Reading a minibinder interface on a DUF488 protein

A histidine in a loop, next to a threonine and close to a stretch of helical surface, marks the site on this target, a DUF488 domain-containing protein from Alphaproteobacteria. The binder is a 71-residue miniprotein that lays two helices against it. All structures here are modelled, and every effect on binding is a computational judgement, not a measurement.

Target sequence: MPSVLYTVGYEGADIVHFLRTLQDCGIKRLIDIRDVPISRKRGFSKTALANALEEQGIAYIHLKALGDPKAGREAMRRGDYPAFLEIYSSHIATTEGQKALRKAVELAEESPSILLCYERSPTHCHRTVVAKEMALLTDFTVKNVGVNP

Starting binder: MSEAELAEELRMERRILFQLIDYFIENAHRMSPAVRLVFIRQIIFIILFIRRLRRMLRRARRRGGGGGDDD

Predicted complex (target, then binder):
Amino acid sequence: MPSVLYTVGYEGADIVHFLRTLQDCGIKRLIDIRDVPISRKRGFSKTALANALEEQGIAYIHLKALGDPKAGREAMRRGDYPAFLEIYSSHIATTEGQKALRKAVELAEESPSILLCYERSPTHCHRTVVAKEMALLTDFTVKNVGVNP
Amino acid sequence: MSEAELAEELRMERRILFQLIDYFIENAHRMSPAVRLVFIRQIIFIILFIRRLRRMLRRARRRGGGGGDDD
């Protein structure tokens, strides 16, 4: 039976509505795919987020090797999506990227999981590349969710 | 999403699609096979996403402006 893999970006969200969204989806594990899991937004830095998730019965793991490297983030900041995609595609094609993808698949097959990144829109975010590549390794249905205020 | 938000998203995704296709044609020769495959899969995803956005936009327009057939 195909598993469902969720994705979410926290841009424009607060932690309360974010956690509600995850609970409504039945999420049991958040896979943090940020290269640098630090945020000025309250509750979204690695430790704060992990603690808030644990209080909700949601496991947390950070897979840094699935993160968007600095050059990719810089390309997106200047609006150069093709450059970002080439940079990120090269990153995910490495041995470390592939190992992290297989780990993410293993985790998502164990329990309902959600990929976390910053960007609100999934089509301009490395999470879409990650989700697609995971779906090639196993039979996932990908669902991109948004956080409502 | 609102009708206006869907229409803007659709315009943006079409622009990105053309940029990706142009970039790929110009640069594919220097990409590894693995990089080319990821790039191509993303292009296909955006095409399918555009089709989904068009369906959602049609539905949003019917909700916002549809009348009953007997009205």

Below, residues numbered up to 71 are the binder's, and all higher numbers are the target's. Each mutant is made from, and compared with, the working design, the best one so far.

1. Is Leu20→Tyr + Phe45→Tyr predicted to bind less well than the starting binder? Result: no, better, and it becomes the working design. Tyr20, on the first helix, keeps leucine's contacts with Tyr81, Pro82 and Leu85. Tyr45, on the second, still lies against Thr123, Thr128 and Lys132. Larger side chains may cover these surfaces more fully, but neither mutation can be credited alone.

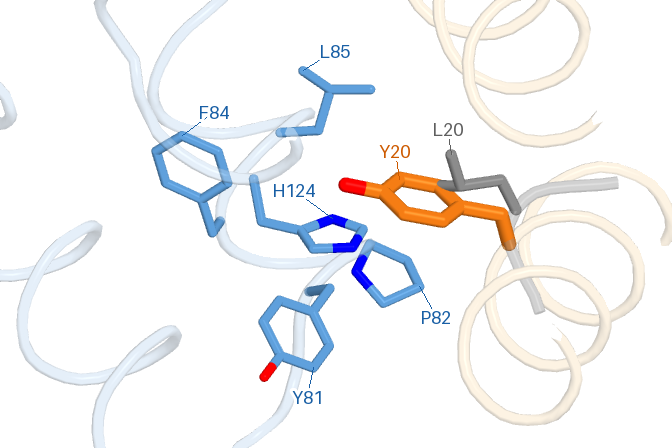
Leu20→Tyr near the target's Tyr81, Pro82 and Leu85, with the old side chain gray, the new one orange and target residues blue. These views use one predicted model apiece and draw its polar contacts as dashes; the discussion ignores those that don't recur across predictions.

2. Is Glu13→Arg expected to outperform the working design? Result: no, it underperforms badly. Glu13, on the first helix, hydrogen-bonds to His124; arginine bonds to Thr123 instead, and Ile16 loses touch with Tyr81. A long, positive side chain seems ill-suited to this loop, which has its own positive charge in Arg120.

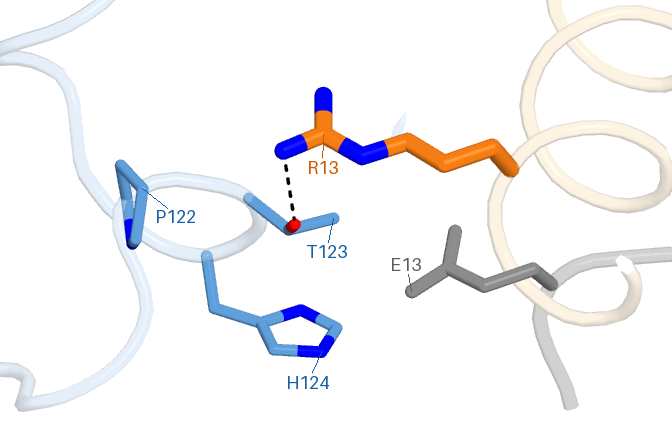
Glu13→Arg beside the target's Pro122, Thr123 and His124.

3. Does Ile16→Thr improve predicted binding? Result: no, it declines. Ile16, on the first helix, spans Tyr81 and His124, whereas threonine reaches only His124. The smaller, more polar side chain probably leaves the tyrosine ring poorly covered.

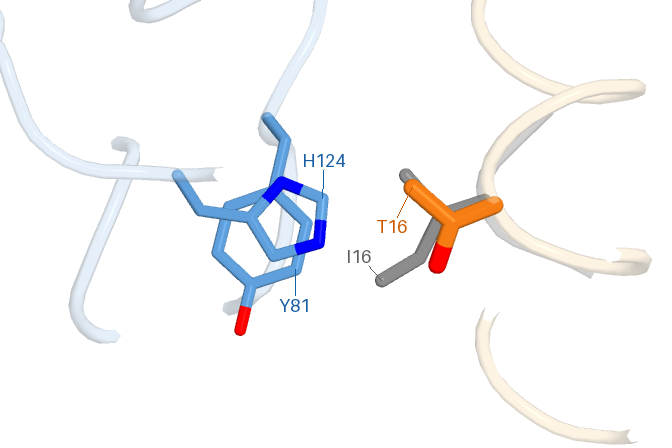
Ile16→Thr with the target's Tyr81 and His124.

4. Does Ile16→Leu bind less well in the model? Result: yes, less well. Leucine keeps Tyr81 but trades His124 for Thr123, and Glu13 loses its hydrogen bond to His124. Since leucine and isoleucine are the same size, shape appears to matter here as well as hydrophobicity.

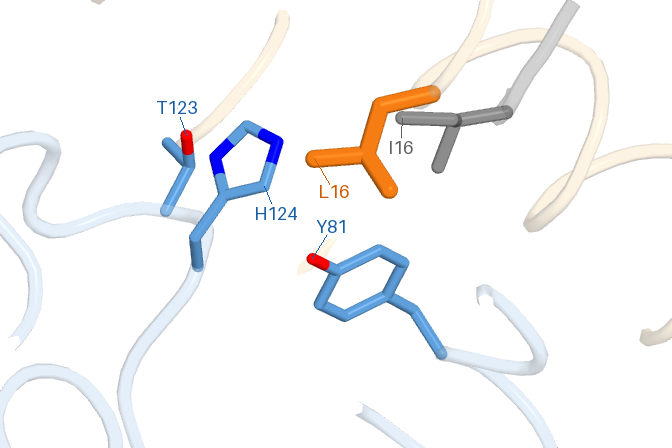
Ile16→Leu among the target's Tyr81, Thr123 and His124.

5. Is Gln19→Val + Met31→Tyr + Phe49→Tyr predicted to beat the working design? Result: no, it falls short. Val19 still touches Pro82 but cannot make glutamine's hydrogen bond to the Gly79 backbone. Tyr31, in the loop between the helices, gains a bond to Glu86, and Tyr49 stays on Thr123. The lost backbone bond is a plausible cost, though it is not isolated.

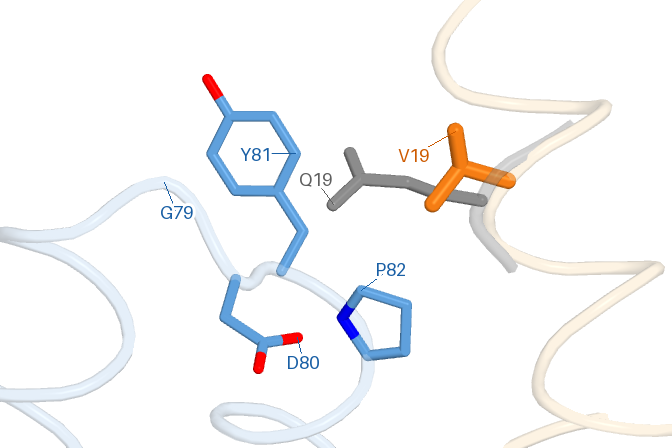
Gln19→Val beside the target's Gly79, Asp80, Tyr81 and Pro82.

6. Is computed binding improved by Tyr23→Trp + Arg30→Lys? Result: no, it drops sharply. On the first helix, Tyr23 rests on Pro82 and hydrogen-bonds to Glu86, while Arg30 forms a salt bridge with that glutamate. The mutant cannot be placed reliably, so its contacts are unknown. Changing both partners of Glu86 at once may be too disruptive.

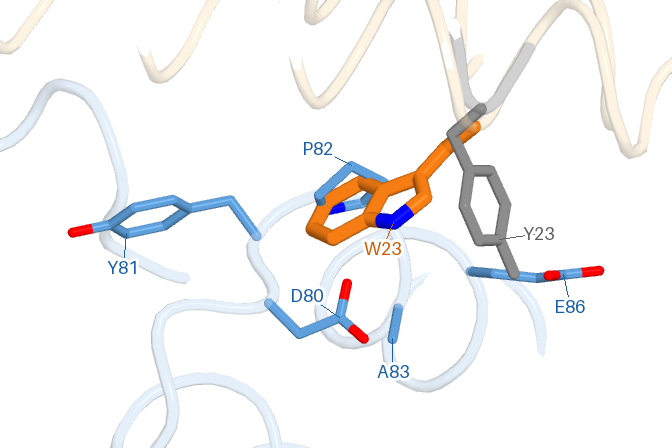
Tyr23→Trp, laid onto the earlier design's pose, near the target's Pro82 and Glu86.

7. Is Arg41→Phe + Ile46→Gln + Phe49→Tyr expected to bind less well? Result: no, about as well, and the working design stands. All three lie on the second helix. Phe41 gives up a salt bridge with Glu133 and leans on Lys132, Gln46 withdraws almost entirely from His124, and Tyr49 remains on Thr123. New contacts between Tyr20 and His124 may offset the losses.

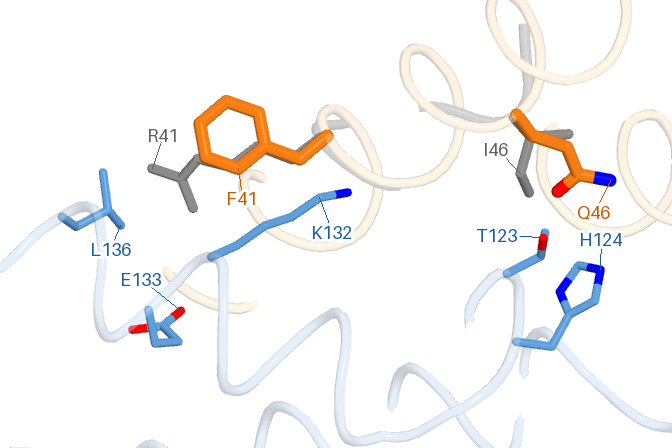
Arg41→Phe and Ile46→Gln with the target's Thr123, His124, Lys132 and Glu133.

8. Does Glu13→Gln + Tyr20→Phe outperform the working design in the model? Result: no, it underperforms. Phe20 keeps all three of tyrosine's partners, but uncharged Gln13 loses His124 and finds no stable replacement. This points toward the missing charge, although Tyr20's hydroxyl is removed too.

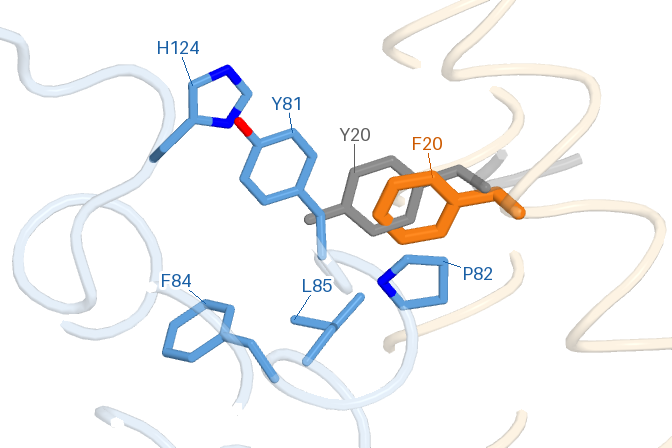
Tyr20→Phe near the target's Tyr81, Pro82 and Leu85.

9. Does Glu13→Asp improve predicted binding? Result: yes, and it becomes the working design. The shorter acid moves its hydrogen bond from His124 to Thr123. Glu9 gains bonds to Ser121 and Thr123, and Gln19 gains one to the Tyr81 backbone, though Gln42 loses two. Arginine also reached Thr123 and fared badly, so the likely advantage is a compact negative charge that lets the helix settle against the loop.

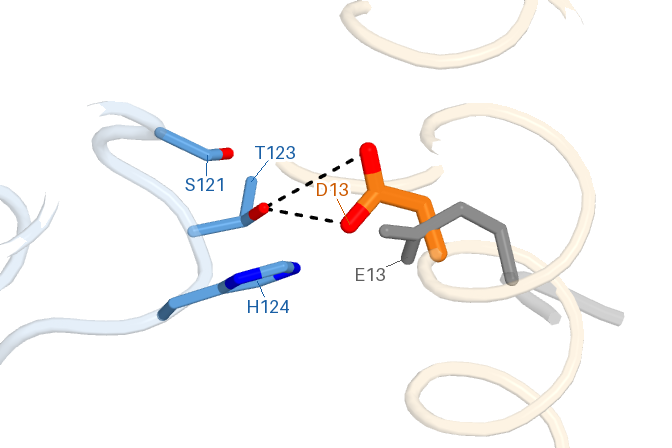
Glu13→Asp beside the target's Ser121, Thr123 and His124.

10. Is Met12→Arg + Val38→Ile predicted to bind less well? Result: no, just as well, and it is not kept. Arg12 lies against His124, which methionine only grazes. Ile38, on the second helix, keeps Ser89 but loses Leu85, and Gln19's backbone bonds disappear. Gains and losses may simply cancel.

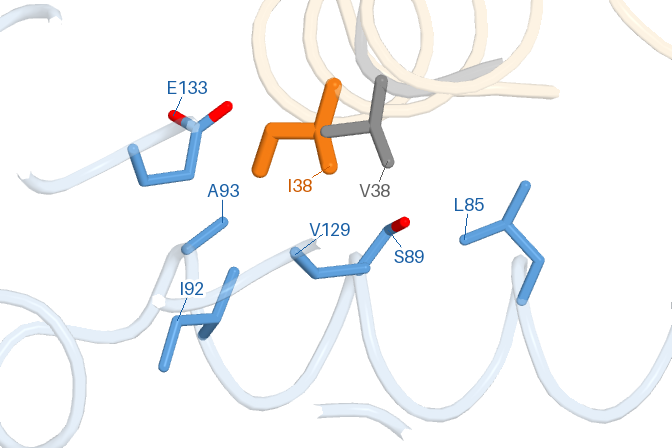
Val38→Ile near the target's Leu85, Ser89 and Val129.

11. Is Asp13→Ser + Ile16→Val expected to outperform the working design? Result: no, it falls far behind. Serine hardly reaches Thr123 and drops aspartate's hydrogen bond, while valine still touches Tyr81. Glu9's bond to Thr123 and both of Gln19's backbone bonds also go. Shrinking two side chains on one face probably loosens the first helix's fit.

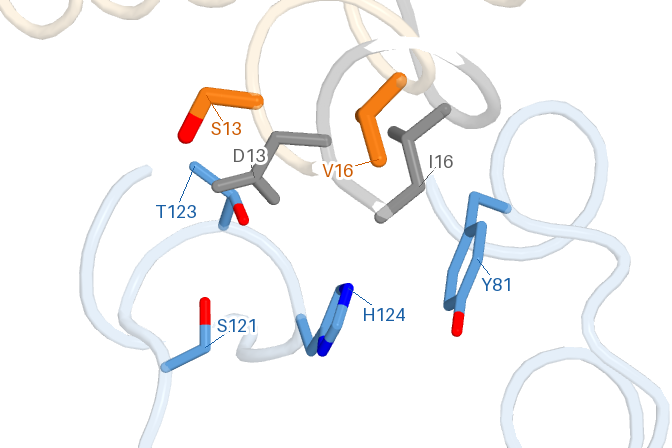
Ile16→Val and Asp13→Ser with the target's Tyr81, Thr123 and His124.

12. Does Glu26→Ala improve computed binding? Result: no, it is on a par, and the working design stays. Neither side chain at this first-helix position makes lasting contact with the target, which fits the lack of effect.

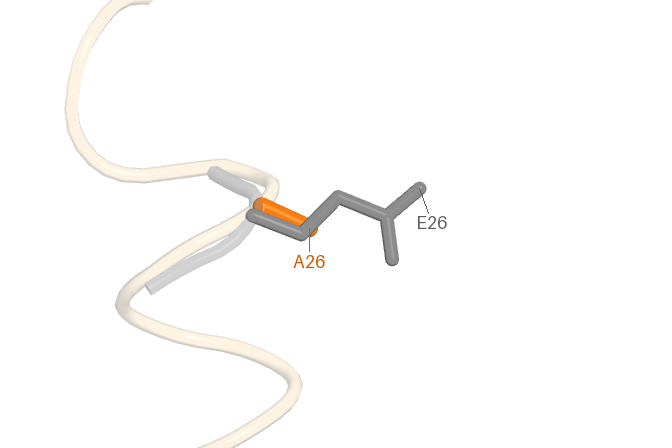
Glu26→Ala, with no target residue close enough to be drawn.

13. Does Ile16→Val + Arg41→Phe + Phe49→Tyr bind less well in the model? Result: yes, much less well. Val16 keeps Tyr81, Phe41 keeps Lys132 but loses Leu136, and Tyr49 keeps Pro122 and Thr123. Glu9 again loses its bond to Thr123. These modest shifts hardly explain so large a fall. Valine is the main suspect, since the other two mutations were tolerated in mutant 7, albeit in a different setting.

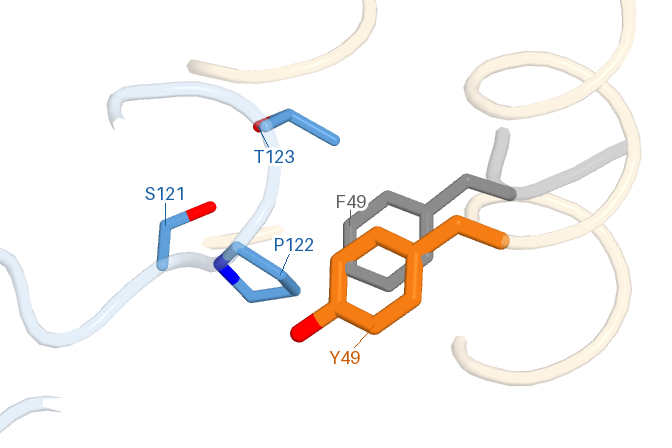
Phe49→Tyr beside the target's Ser121, Pro122 and Thr123.

14. Is Leu37→Ser + Gln42→Met + Ile46→Thr predicted to outperform the working design? Result: yes, and it takes over. On the second helix, position 37 stays clear of the target and position 46 only brushes Thr123, before and after. Met42 replaces glutamine's hydrogen bond to Thr128 with close packing and keeps Leu85 and Val129. A flexible nonpolar chain plausibly suits this largely hydrophobic patch, though methionine is not tested alone.

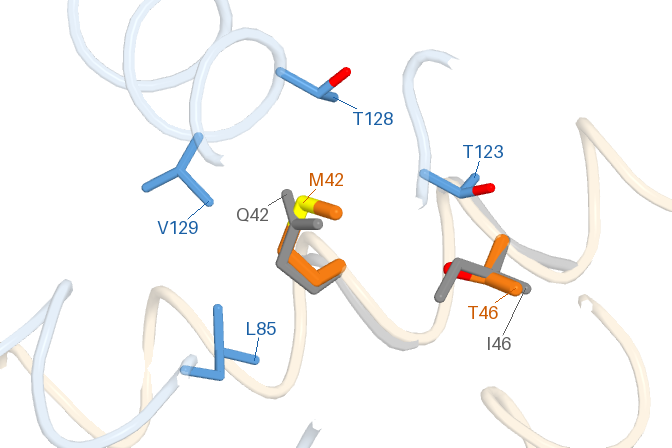
Gln42→Met and Ile46→Thr with the target's Leu85, Thr123, Thr128 and Val129.

15. Is predicted binding improved by Glu5→Gln + Val35→Trp + Met42→Phe? Result: no, it declines steeply. The model finds no dependable arrangement for this mutant. Gln5 lacks the charge for Glu5's salt bridge with Arg120, and large rings replace Val35, against Ser89, and Met42, against Leu85, Thr128 and Val129. Crowding, lost charge or both could be responsible.

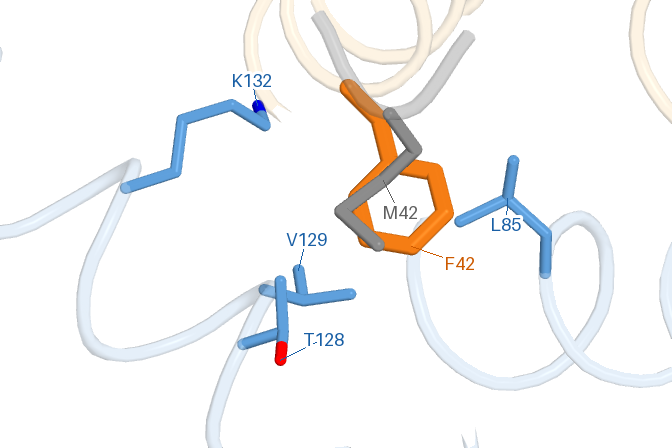
Met42→Phe near the target's Leu85, Thr128 and Val129.

16. Is Glu9→Ala + Asp13→His + Phe39→Met expected to bind less well? Result: yes, far less well. Alanine abandons Glu9's hydrogen bonds to Ser121, Thr123 and His124. His13 touches Thr123 but loses aspartate's bonds to it and to His124. Met39, on the second helix, keeps Leu85 and Glu86 but not Pro82. Glu5's salt bridge also breaks, so loss of the acidic network is a likely cause.

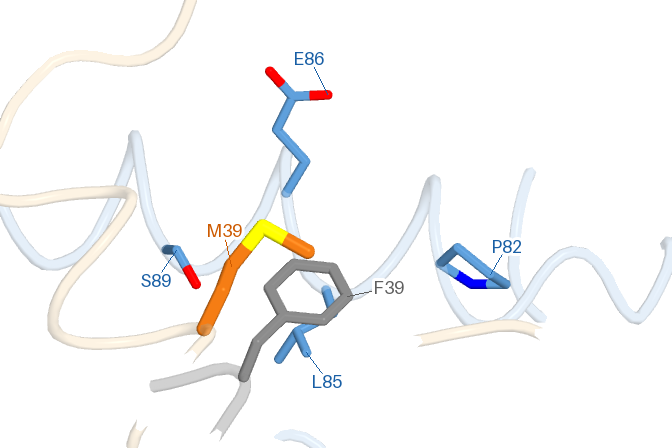
Phe39→Met with the target's Pro82, Leu85 and Glu86.

17. Does Glu5→Tyr + Glu9→Arg outperform the working design in the model? Result: no, it underperforms. Tyr5 rests against Arg120 without a salt bridge, and Arg9 only skims Ser121 where glutamate bonds to three loop residues. Gln19's backbone bonds vanish too. The loop again appears to prefer acidic partners.

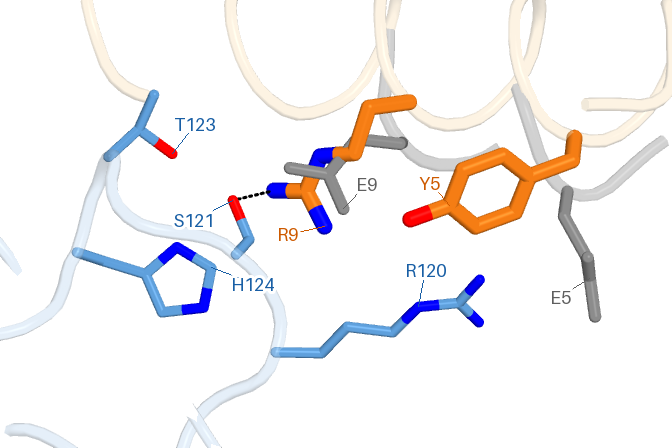
Glu9→Arg and Glu5→Tyr beside the target's Arg120, Ser121, Thr123 and His124.

The best design is mutant 14, which carries Glu13→Asp + Leu20→Tyr + Leu37→Ser + Gln42→Met + Phe45→Tyr + Ile46→Thr. It is predicted to bind far better than the starting binder, with a confidently modelled interface.

Final binder: MSEAELAEELRMDRRILFQYIDYFIENAHRMSPAVRSVFIRMIIYTILFIRRLRRMLRRARRRGGGGGDDD

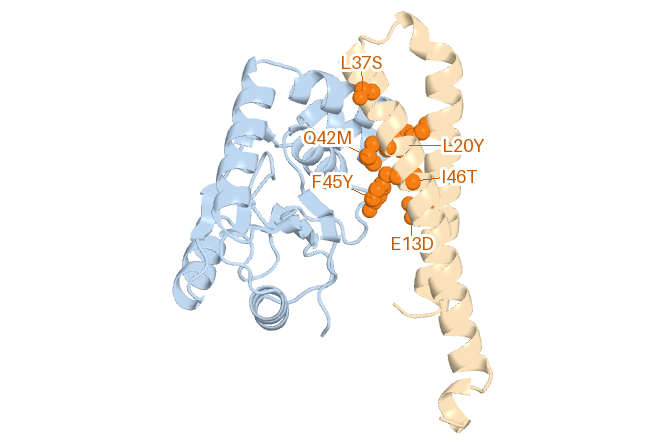
The final complex, with the target pale blue, the binder pale orange and side chains that differ from the start as orange spheres.

The predictions favor acids at binder positions 5, 9 and 13, facing the target loop from Arg120 to His124. The cleanest evidence is at 13, where aspartate beats glutamate. They also favor isoleucine at 16, against Tyr81. The best design places Tyr20, Tyr23 and Phe39 over the surface formed by Tyr81, Pro82, Leu85 and Glu86, with Gln19 bonding to the nearby backbone. Met42 sits among Leu85, Thr128 and Val129, and Tyr45 and Phe49 cover Thr123. Support for these choices comes from combined mutations.

Position 26 tolerates alanine, and 12, 38, 41, 46 and 49 can vary in some combinations. The predictions argue against arginine at 13 and against threonine, leucine or probably valine at 16. With less certainty about the individual mutations, they also discourage neutralizing the acids, altering Tyr23 and Arg30 together, and putting bulky rings at 35 and 42.